What makes an antibody Fv better against the FKBP domain of trigger factor: a walk through single changes

The target is trigger factor, PPIase FKBP-type domain, from Aromatoleum aromaticum (the sequence may be one domain of it).

Target sequence: GDRVVIDFAGRKDGELFEGGKAQDFPFVIGAGSMLKDFESAVGGLKVGETKTFEMTFPEDYHAADLAGQKVEFEITVKGVEAPILP

Starting antibody Fv, heavy and light variable domains: VH: QVQLVQSGAEVKKPGSSVKVSCKASGGYDYFGYFGWVRQAPGQGLEWVGSVLVLFRTPNYARKFQGRVTITADKSSNIAYMELTSLRFEDTAVYYCARQDFIFDEKTKKYKLTGFKVWGQGTTVTVSS VL: QSALTQPPSASGSPGQSVTISCTGTYNNIKNYRSISWYQQHAGKVPKLMIFEDSERPSGVPDRFSGSKSGNTASLTVSGLQAEDEADYYCSSFAKSLKEWVFGGGTKLTVL

Predicted complex (target, then binder):
Amino acid sequence: GDRVVIDFAGRKDGELFEGGKAQDFPFVIGAGSMLKDFESAVGGLKVGETKTFEMTFPEDYHAADLAGQKVEFEITVKGVEAPILP
Amino acid sequence: QVQLVQSGAEVKKPGSSVKVSCKASGGYDYFGYFGWVRQAPGQGLEWVGSVLVLFRTPNYARKFQGRVTITADKSSNIAYMELTSLRFEDTAVYYCARQDFIFDEKTKKYKLTGFKVWGQGTTVTVSS
Amino acid sequence: QSALTQPPSASGSPGQSVTISCTGTYNNIKNYRSISWYQQHAGKVPKLMIFEDSERPSGVPDRFSGSKSGNTASLTVSGLQAEDEADYYCSSFAKSLKEWVFGGGTKLTVL
Repeated sequence: GDRVVIDFAGRKDGELFEGGKAQDFPFVIGAGSMLKDFESAVGGLKVGETKTFEMTFPEDYHAADLAGQKVEFEITVKGVEAPILP
Repeated sequence: QVQLVQSGAEVKKPGSSVKVSCKASGGYDYFGYFGWVRQAPGQGLEWVGSVLVLFRTPNYARKFQGRVTITADKSSNIAYMELTSLRFEDTAVYYCARQDFIFDEKTKKYKLTGFKVWGQGTTVTVSS
Repeated sequence: QSALTQPPSASGSPGQSVTISCTGTYNNIKNYRSISWYQQHAGKVPKLMIFEDSERPSGVPDRFSGSKSGNTASLTVSGLQAEDEADYYCSSFAKSLKEWVFGGGTKLTVL
């Protein structure tokens, strides 16, 4: 349930790909709003820690240069925010 | 869980433009797509285009290439579809819809859902 | 004209099974990927029933099943119920077009 804020950078064959980088990107752990690999990478990290993981995009992904390709993401946790109830 | 709320109905003259918004609330998959699908009165479903949320990379049906622009604002999680040079045959309900990823543990691959979550539709009427 | 062909109508009685076909009009089986099926009741938004040829989203009864053989995908509705009366659309990503395409739709009537 916690909301986390991350930086990430995605690379294909060592090169940043367009749109693969973001700063201060928020998401809620366990809400199903992010890829399993992103949630797993964050799940054991403290603020300031960095983790790298690989993933393969589906063959029918619309970004043709990424479809079926293996990419590497580097994630850094920037903050953790308690849930805000309505 | 995820809800899509679209902007209201539009009445437009031929030759003008329309911009429809679609806001996602709840949990949403930043690797997924905002798709736009239209349905003219008494007709079937027609894909107009999609945009990747995270990478903001659009893809358009060739029929609309040159007349449509689809964008996404990942900070606000709003997608837009702008259709220009409107014609009478553009009269339709325009739906936004989301495709999201799921992970298949057996194959260790991600699969895209089909268009799983749909907005309520925005009626665009083109009349003189 | 749609690149995916469906019969315009289908019918069955309560409790029976009905199969709706969706056939590609281009002669390349690899051209059509990620077959999905949508149910649309009159005046309502479409609902995803099947994706990735045969996967059911959470909340869709197992009496709805999808399959693909050759250049034809099929949606089978078993144990037909009155509420299954709706329009049904297939959809696929057509690789050669780089587009999502929808079939023309099938009106399912429950007699």

Nothing described here was made or tested in a lab: the structures are computed, and every binding effect is a prediction.

The first variant changed H:Y110→W, in CDR-H3, and is predicted to be deleterious, by a plain margin. (Residues are numbered sequentially along each chain; H: and L: mark the antibody, and residues without a prefix belong to the target.) Neither the starting design nor this variant gave a reliable modelled placement on the target, so there are no contacts to explain the drop. Tryptophan is larger than tyrosine and lacks its hydroxyl, but which difference mattered can't be read from this result. The starting design stayed as the template.

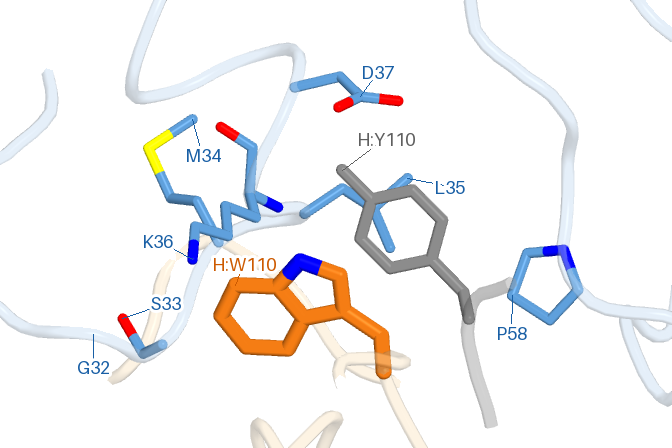
H:Y110→W with the target's M34, L35, K36 and D37 among the residues drawn; the old side chain is gray, the new one orange and the target blue. In every panel, a dashed line is a polar contact in that particular model; only those that persist from model to model count as bonds in the text.

Next came H:Y30→V in CDR-H1, which is predicted to be neutral. In the variant's model, valine sits against the target's F25 and M34, a sensible greasy match. The template still had no dependable pose, so what tyrosine did there before can't be compared. The change was not carried forward.

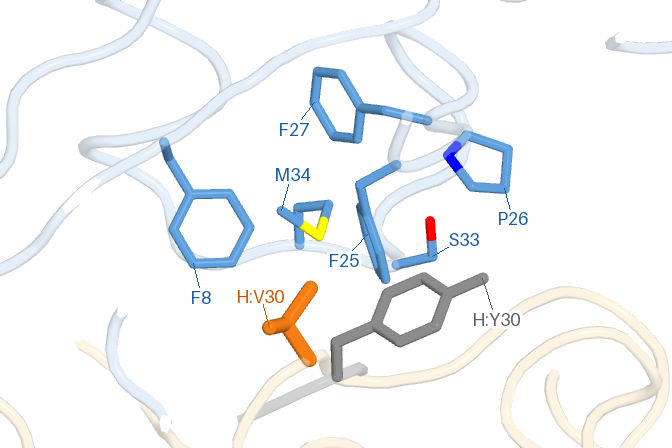
H:Y30→V near the target's F25, S33 and M34.

H:L54→V in CDR-H2 trimmed one greasy side chain to a slightly smaller one. Predicted binding is about the same as the template's. Neither version was placed with confidence, so the contacts are silent here, and the template kept its leucine.

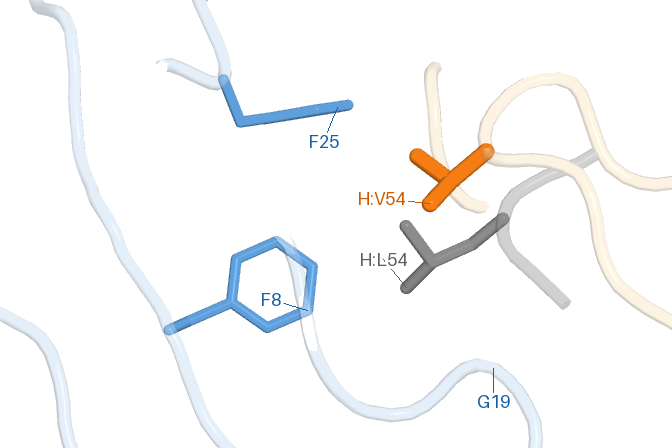
H:L54→V with the target's F8, G19 and F25.

H:Y33→F, in CDR-H1, removes a single hydroxyl and keeps the ring. This variant is predicted to be strongly beneficial, far ahead of the template. It also came with a confident pose, in which H:F33 rests on the target's Y61, H62 and A63. A fair inference is that this spot rewards a purely nonpolar ring more than one carrying a polar group. H:F33 was kept, and this variant became the new template.

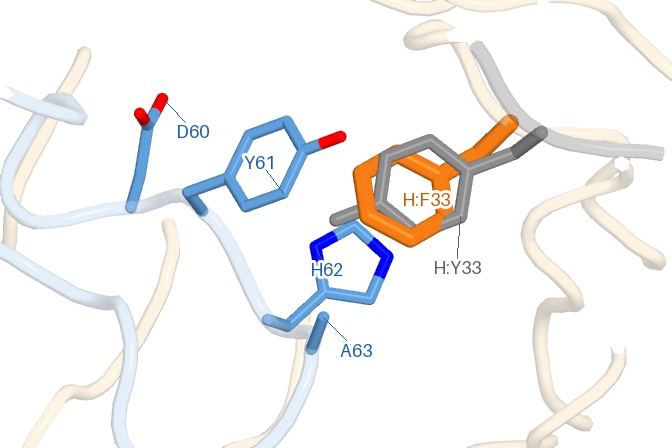
H:Y33→F beside the target's Y61, H62 and A63.

H:L112→V, in CDR-H3, was tried on that template, and predicted binding is much weaker. H:L112 had been packing on the target's D60 and Y61. The shorter valine only grazes P58 and D60, and L:W100 loses its own contact with D60. Valine is probably too short to fill the space leucine occupied. The template was unchanged.

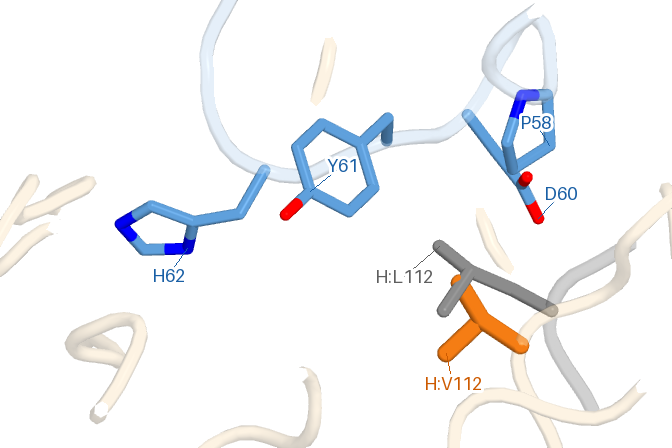
H:L112→V near the target's P58, D60 and Y61.

On the light chain, L:R33→Y in CDR-L1 is predicted to be highly deleterious. The arginine had lain against the target's E59, whereas the tyrosine finds no lasting contact. Changes also show up far from the site: H:F55 moves off L66 and onto G20, H:K74 leaves F25, H:F101 leaves M55, and H:Y110 picks up P58. The rigid, bulky ring may simply be hard to accommodate where a flexible chain had been. The arginine stayed.

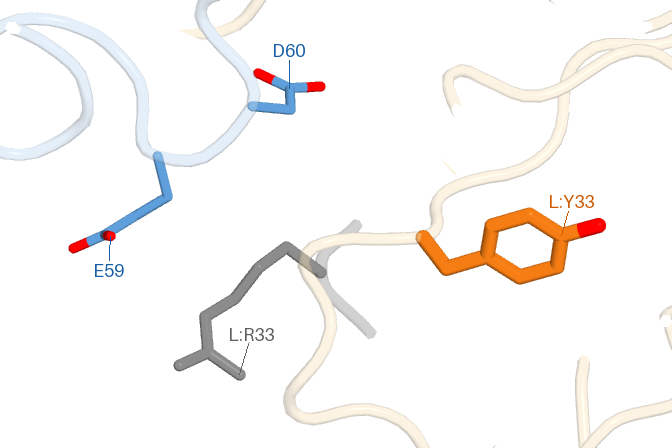
L:R33→Y with the target's E59 and D60.

L:F93→R, in CDR-L3, put a positive charge where an aromatic ring had packed on the target's D60 and H62. With acidic D60 so close, that might look attractive, yet the variant is predicted to be far worse than the template, and its placement could no longer be modelled with confidence. The likely reading is that the ring's nonpolar surface was worth more than the added charge. The template kept L:F93.

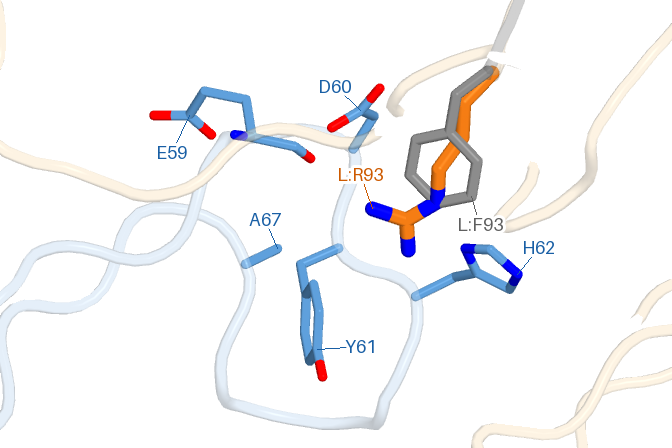
L:F93→R, laid onto the earlier design's pose, near the target's D60, Y61 and H62.

H:N59→L in CDR-H2 replaced a polar side chain with a greasy one of similar size. It is predicted to be strongly deleterious, even though both residues pack on the target's H62. Around it, H:K74 lets go of F25 and L:F93 lets go of H62. One plausible reason is that a polar amide suits the neighborhood of a histidine better than a purely nonpolar side chain. The change was dropped.

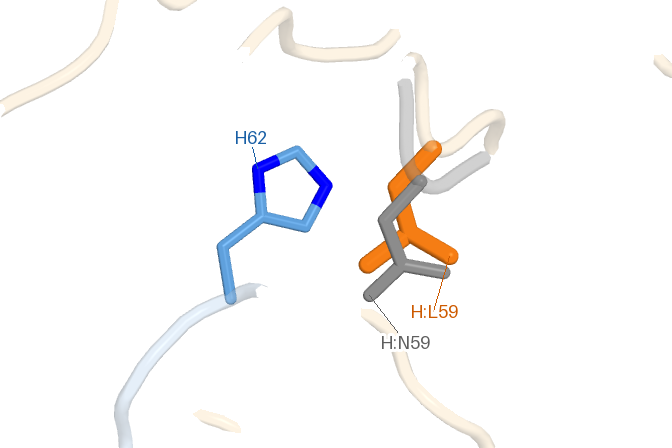
H:N59→L beside the target's H62.

H:D29→W, in CDR-H1, traded a small acid for the largest side chain available, and predicted binding is much weaker. This happened despite added contact: the aspartate had merely brushed the target's G32 and S33, while the tryptophan covers G32, S33, M34 and L35. H:L52, H:L112 and L:R33 gain contacts too. Against that, H:Y30 loses both its packing on S33 and a hydrogen bond between its backbone and that of S33, and H:F33 comes away from Y61. The bulk probably pushed its neighbors out of good positions. The template was kept.

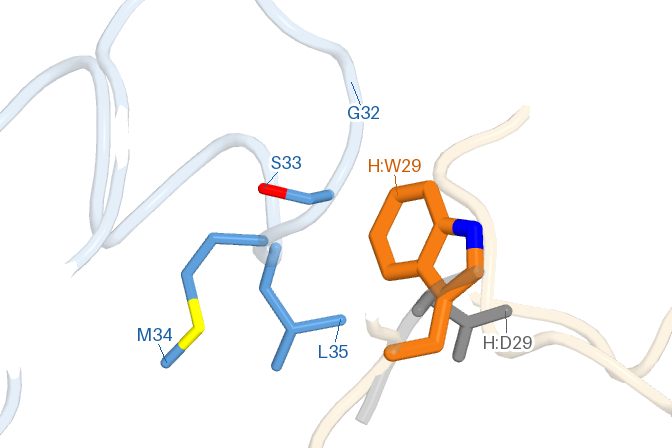
H:D29→W with the target's G32, S33, M34 and L35.

The same position was then changed another way, H:D29→N, which keeps nearly the same size but removes the charge. This variant is predicted to be beneficial, by a plain margin. The asparagine side chain hydrogen-bonds to the backbone of the target's G32 and M34, where the aspartate had made only slight contact. Elsewhere, L:K98 gains a salt bridge with D65, while L:W100 loses a hydrogen bond to H62. A neutral amide seems to suit this stretch of exposed backbone better than an acid. The variant became the new template, now carrying H:F33 and H:N29.

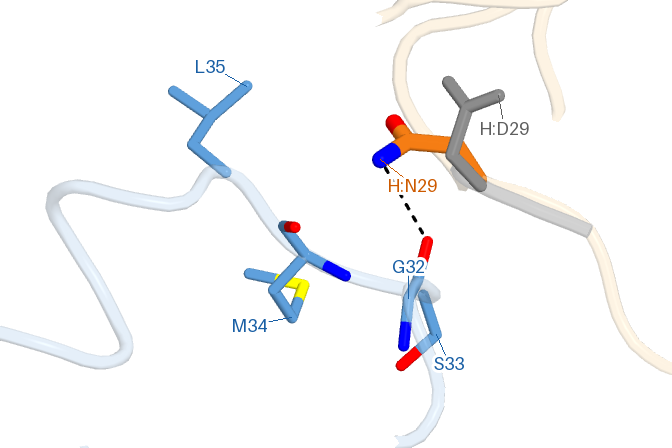
H:D29→N with the target's G32, S33, M34 and L35.

H:L112→V was tried again, this time on the improved template. It is once more predicted to be strongly deleterious. Valine does still pack on P58 and D60, where leucine had packed on D60, and H:Y110 and L:R33 gain contacts with P58 and D60 respectively. But H:F33 leaves A63, H:F55 leaves L66 and L:F93 leaves D60. As before, the shorter side chain is the simplest explanation. Leucine stayed.

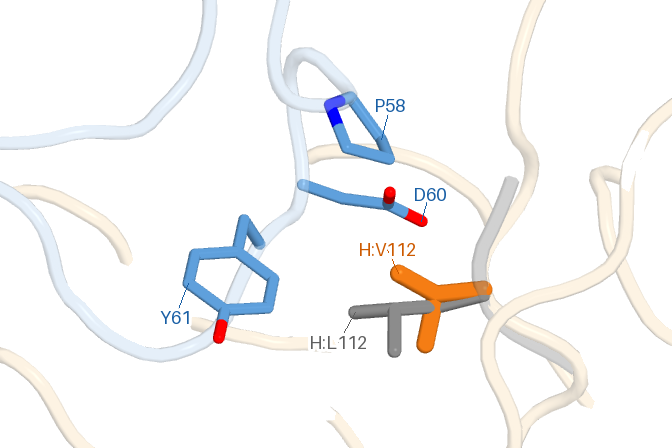
H:L112→V on the later template, near the target's P58, D60 and Y61.

H:R56→K in CDR-H2 swapped one positive residue for another and is predicted to be neutral. The arginine had no lasting contact with the target, and the lysine only skims E18. With the charge preserved and so little contact either way, a flat result is unsurprising. The template kept its arginine.

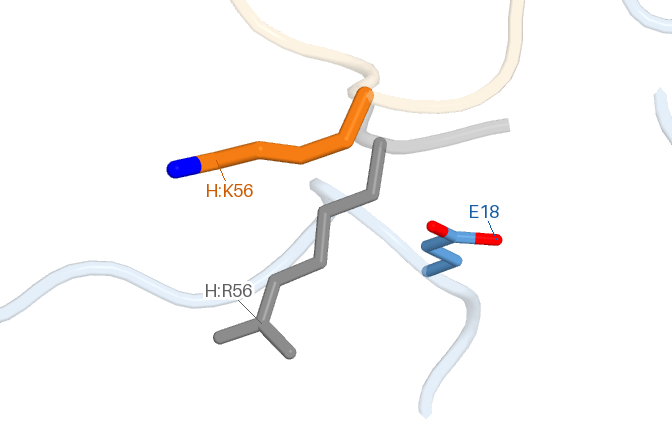
H:R56→K near the target's E18.

H:K116→D, in CDR-H3, reversed a charge at a position that doesn't touch the target in either model. The variant is predicted to be deleterious, though not drastically so. H:N29 loses its hydrogen bonds to the backbone of G32 and M34, and H:F55 loses A63, while H:L52 gains Y61. The contacts don't show how a change at 116 would cause this, so any effect is presumably indirect. The lysine remained.

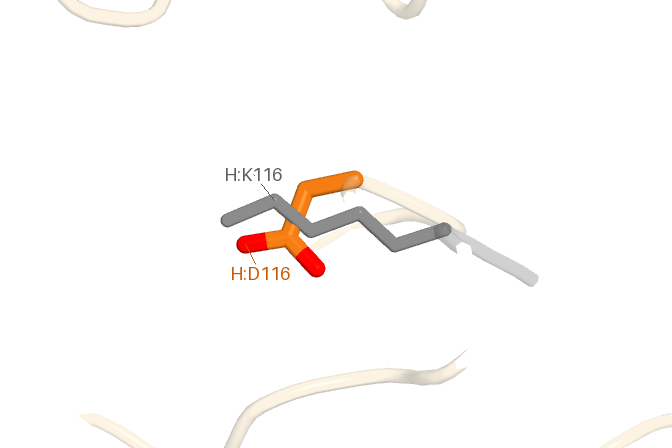
H:K116→D, with no target residue close enough to be drawn.

H:Y110→Q returned to the CDR-H3 position from the first variant, now with a confident template to compare against. Predicted binding is far weaker, and the variant had no trustworthy pose. In the template, H:Y110 packs on the target's L35, D37 and M55, and its side chain hydrogen-bonds to D37 and to the backbone of K36 and D37. Glutamine can form hydrogen bonds but has no ring, so the loss of aromatic packing is a likely cause. Tyrosine was retained.

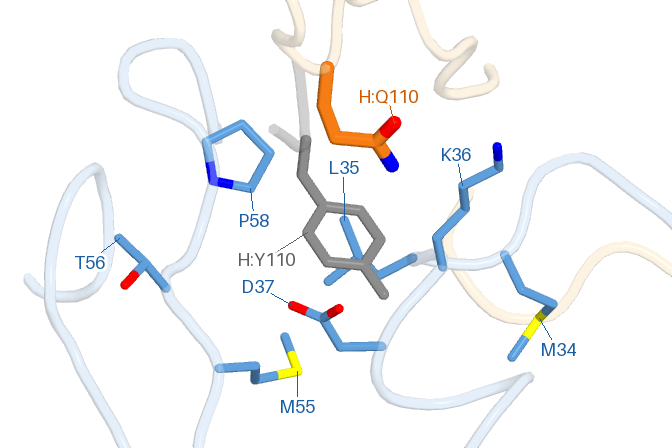
H:Y110→Q with the target's L35, K36, D37 and M55 among the residues drawn.

H:Y28→R in CDR-H1 is predicted to be deleterious, by a plain margin. Both side chains only skirt the target's G32 and S33, so the direct contact hardly differs. The neighbors do change: H:N29 loses its hydrogen bond to the backbone of M34, H:F33 comes off Y61 and A63, and H:L52 moves onto Y61, H62 and A63. Arginine's added charge and length may disturb this loop, but that is a guess. The template held.

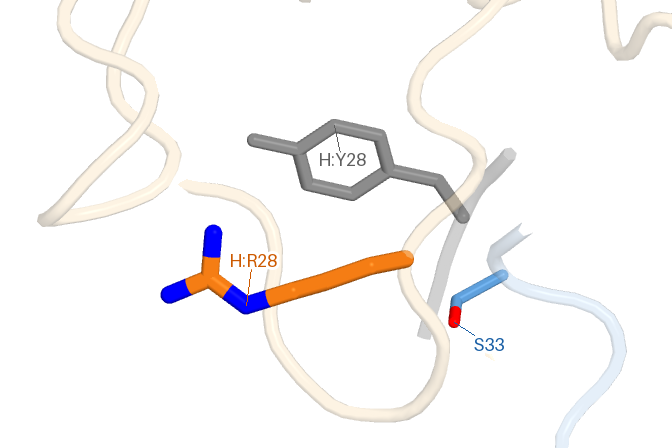
H:Y28→R near the target's S33.

L:R33→S revisited the CDR-L1 position where tyrosine had been tried, this time with a small side chain. It is predicted to be neutral. Serine packs on D60 instead of E59. L:S34 gives up its hydrogen bond and packing with D60 and H:F55 leaves E18, while L:W100 gains a hydrogen bond to H62 and H:L54 reaches F8. Those gains and losses may roughly cancel, and the arginine's charge does not look essential. The template was not replaced.

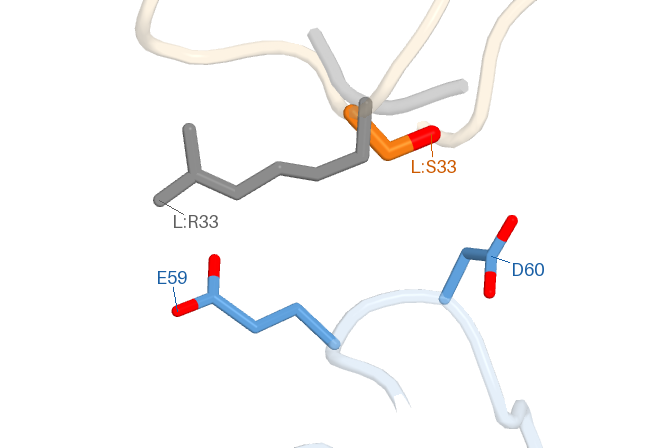
L:R33→S with the target's E59 and D60.

H:F33→Y put back the hydroxyl that an earlier change had removed, and it is predicted to be highly deleterious. The tyrosine keeps its packing on Y61 and H62 and even adds a side-chain hydrogen bond to the backbone of H62. It loses A63, however, and L:K98 loses its salt bridge with D65. The extra hydrogen bond evidently doesn't compensate in the prediction, which fits the idea that this spot prefers a nonpolar ring. H:F33 stayed in the template.

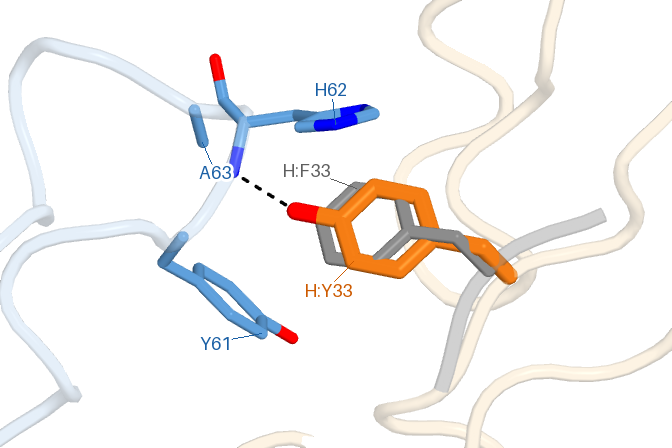
H:F33→Y beside the target's Y61, H62 and A63.

H:F31→L, also in CDR-H1, is predicted to be far worse than the template. H:F31 packs on the target's M34, L35, F38, F57 and F73, and its backbone hydrogen-bonds to Y61. Leucine keeps no lasting contact at all, and the whole modelled pose shifts, with H:N29 losing its hydrogen bonds to the backbone of G32 and M34. Leucine is greasy too, so the smaller, non-aromatic side chain is probably what fails to hold this pocket. The change was rejected.

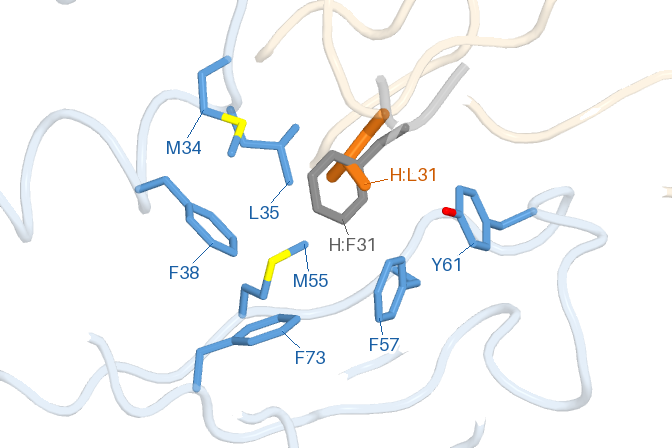
H:F31→L with the target's M34, L35, F38, F57 and F73 among the residues drawn.

That leaves the template with H:Y33→F and H:D29→N as the best design overall, predicted to bind far more strongly than the starting Fv and modelled with a confident interface.

Best design, heavy and light variable domains: VH: QVQLVQSGAEVKKPGSSVKVSCKASGGYNYFGFFGWVRQAPGQGLEWVGSVLVLFRTPNYARKFQGRVTITADKSSNIAYMELTSLRFEDTAVYYCARQDFIFDEKTKKYKLTGFKVWGQGTTVTVSS VL: QSALTQPPSASGSPGQSVTISCTGTYNNIKNYRSISWYQQHAGKVPKLMIFEDSERPSGVPDRFSGSKSGNTASLTVSGLQAEDEADYYCSSFAKSLKEWVFGGGTKLTVL

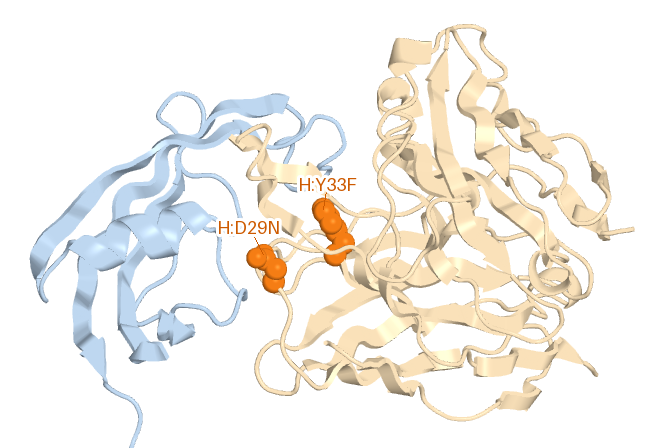
The whole final complex, with the target in pale blue, the binder in pale orange and the side chains that differ from the start, H:N29 and H:F33, as orange spheres.

So what does this target want from a binder? The predictions favor aromatic side chains from the heavy chain against its greasy surface. H:F31 covers M34, L35, F38, F57 and F73, and leucine was no substitute. H:33 should be phenylalanine: tyrosine was predicted to be much worse in both comparisons. H:110 should stay tyrosine, which combines a ring with hydrogen bonds near K36 and D37; tryptophan and glutamine both lost ground, though the tryptophan result came without a usable pose. H:112 wants leucine's full length, since valine failed on two templates.

Polar positions need matching just as carefully. At H:29, a small neutral amide that can reach the backbone of G32 and M34 is favored over either an acid or a bulky ring. At H:59, asparagine beside H62 is favored over leucine. On the light-chain side, the target is acidic, with E59, D60 and D65, and the modelled salt bridges from L:K95 and L:K98 fit that, although neither lysine was tested by a change. Charge alone isn't enough, though: L:F93 should stay aromatic rather than become arginine. L:33 tolerates serine but not tyrosine.

Some positions look forgiving. H:56 accepts lysine, and valine at H:30 or H:54 made little difference, but those two were tested only before there was a reliable pose. What to avoid is extra bulk at H:29, an acid at H:116 and arginine at H:28, the last two for reasons the contacts don't settle. More contact is not automatically better either: the tryptophan at H:29 touched more of the target and was still predicted to bind much more weakly.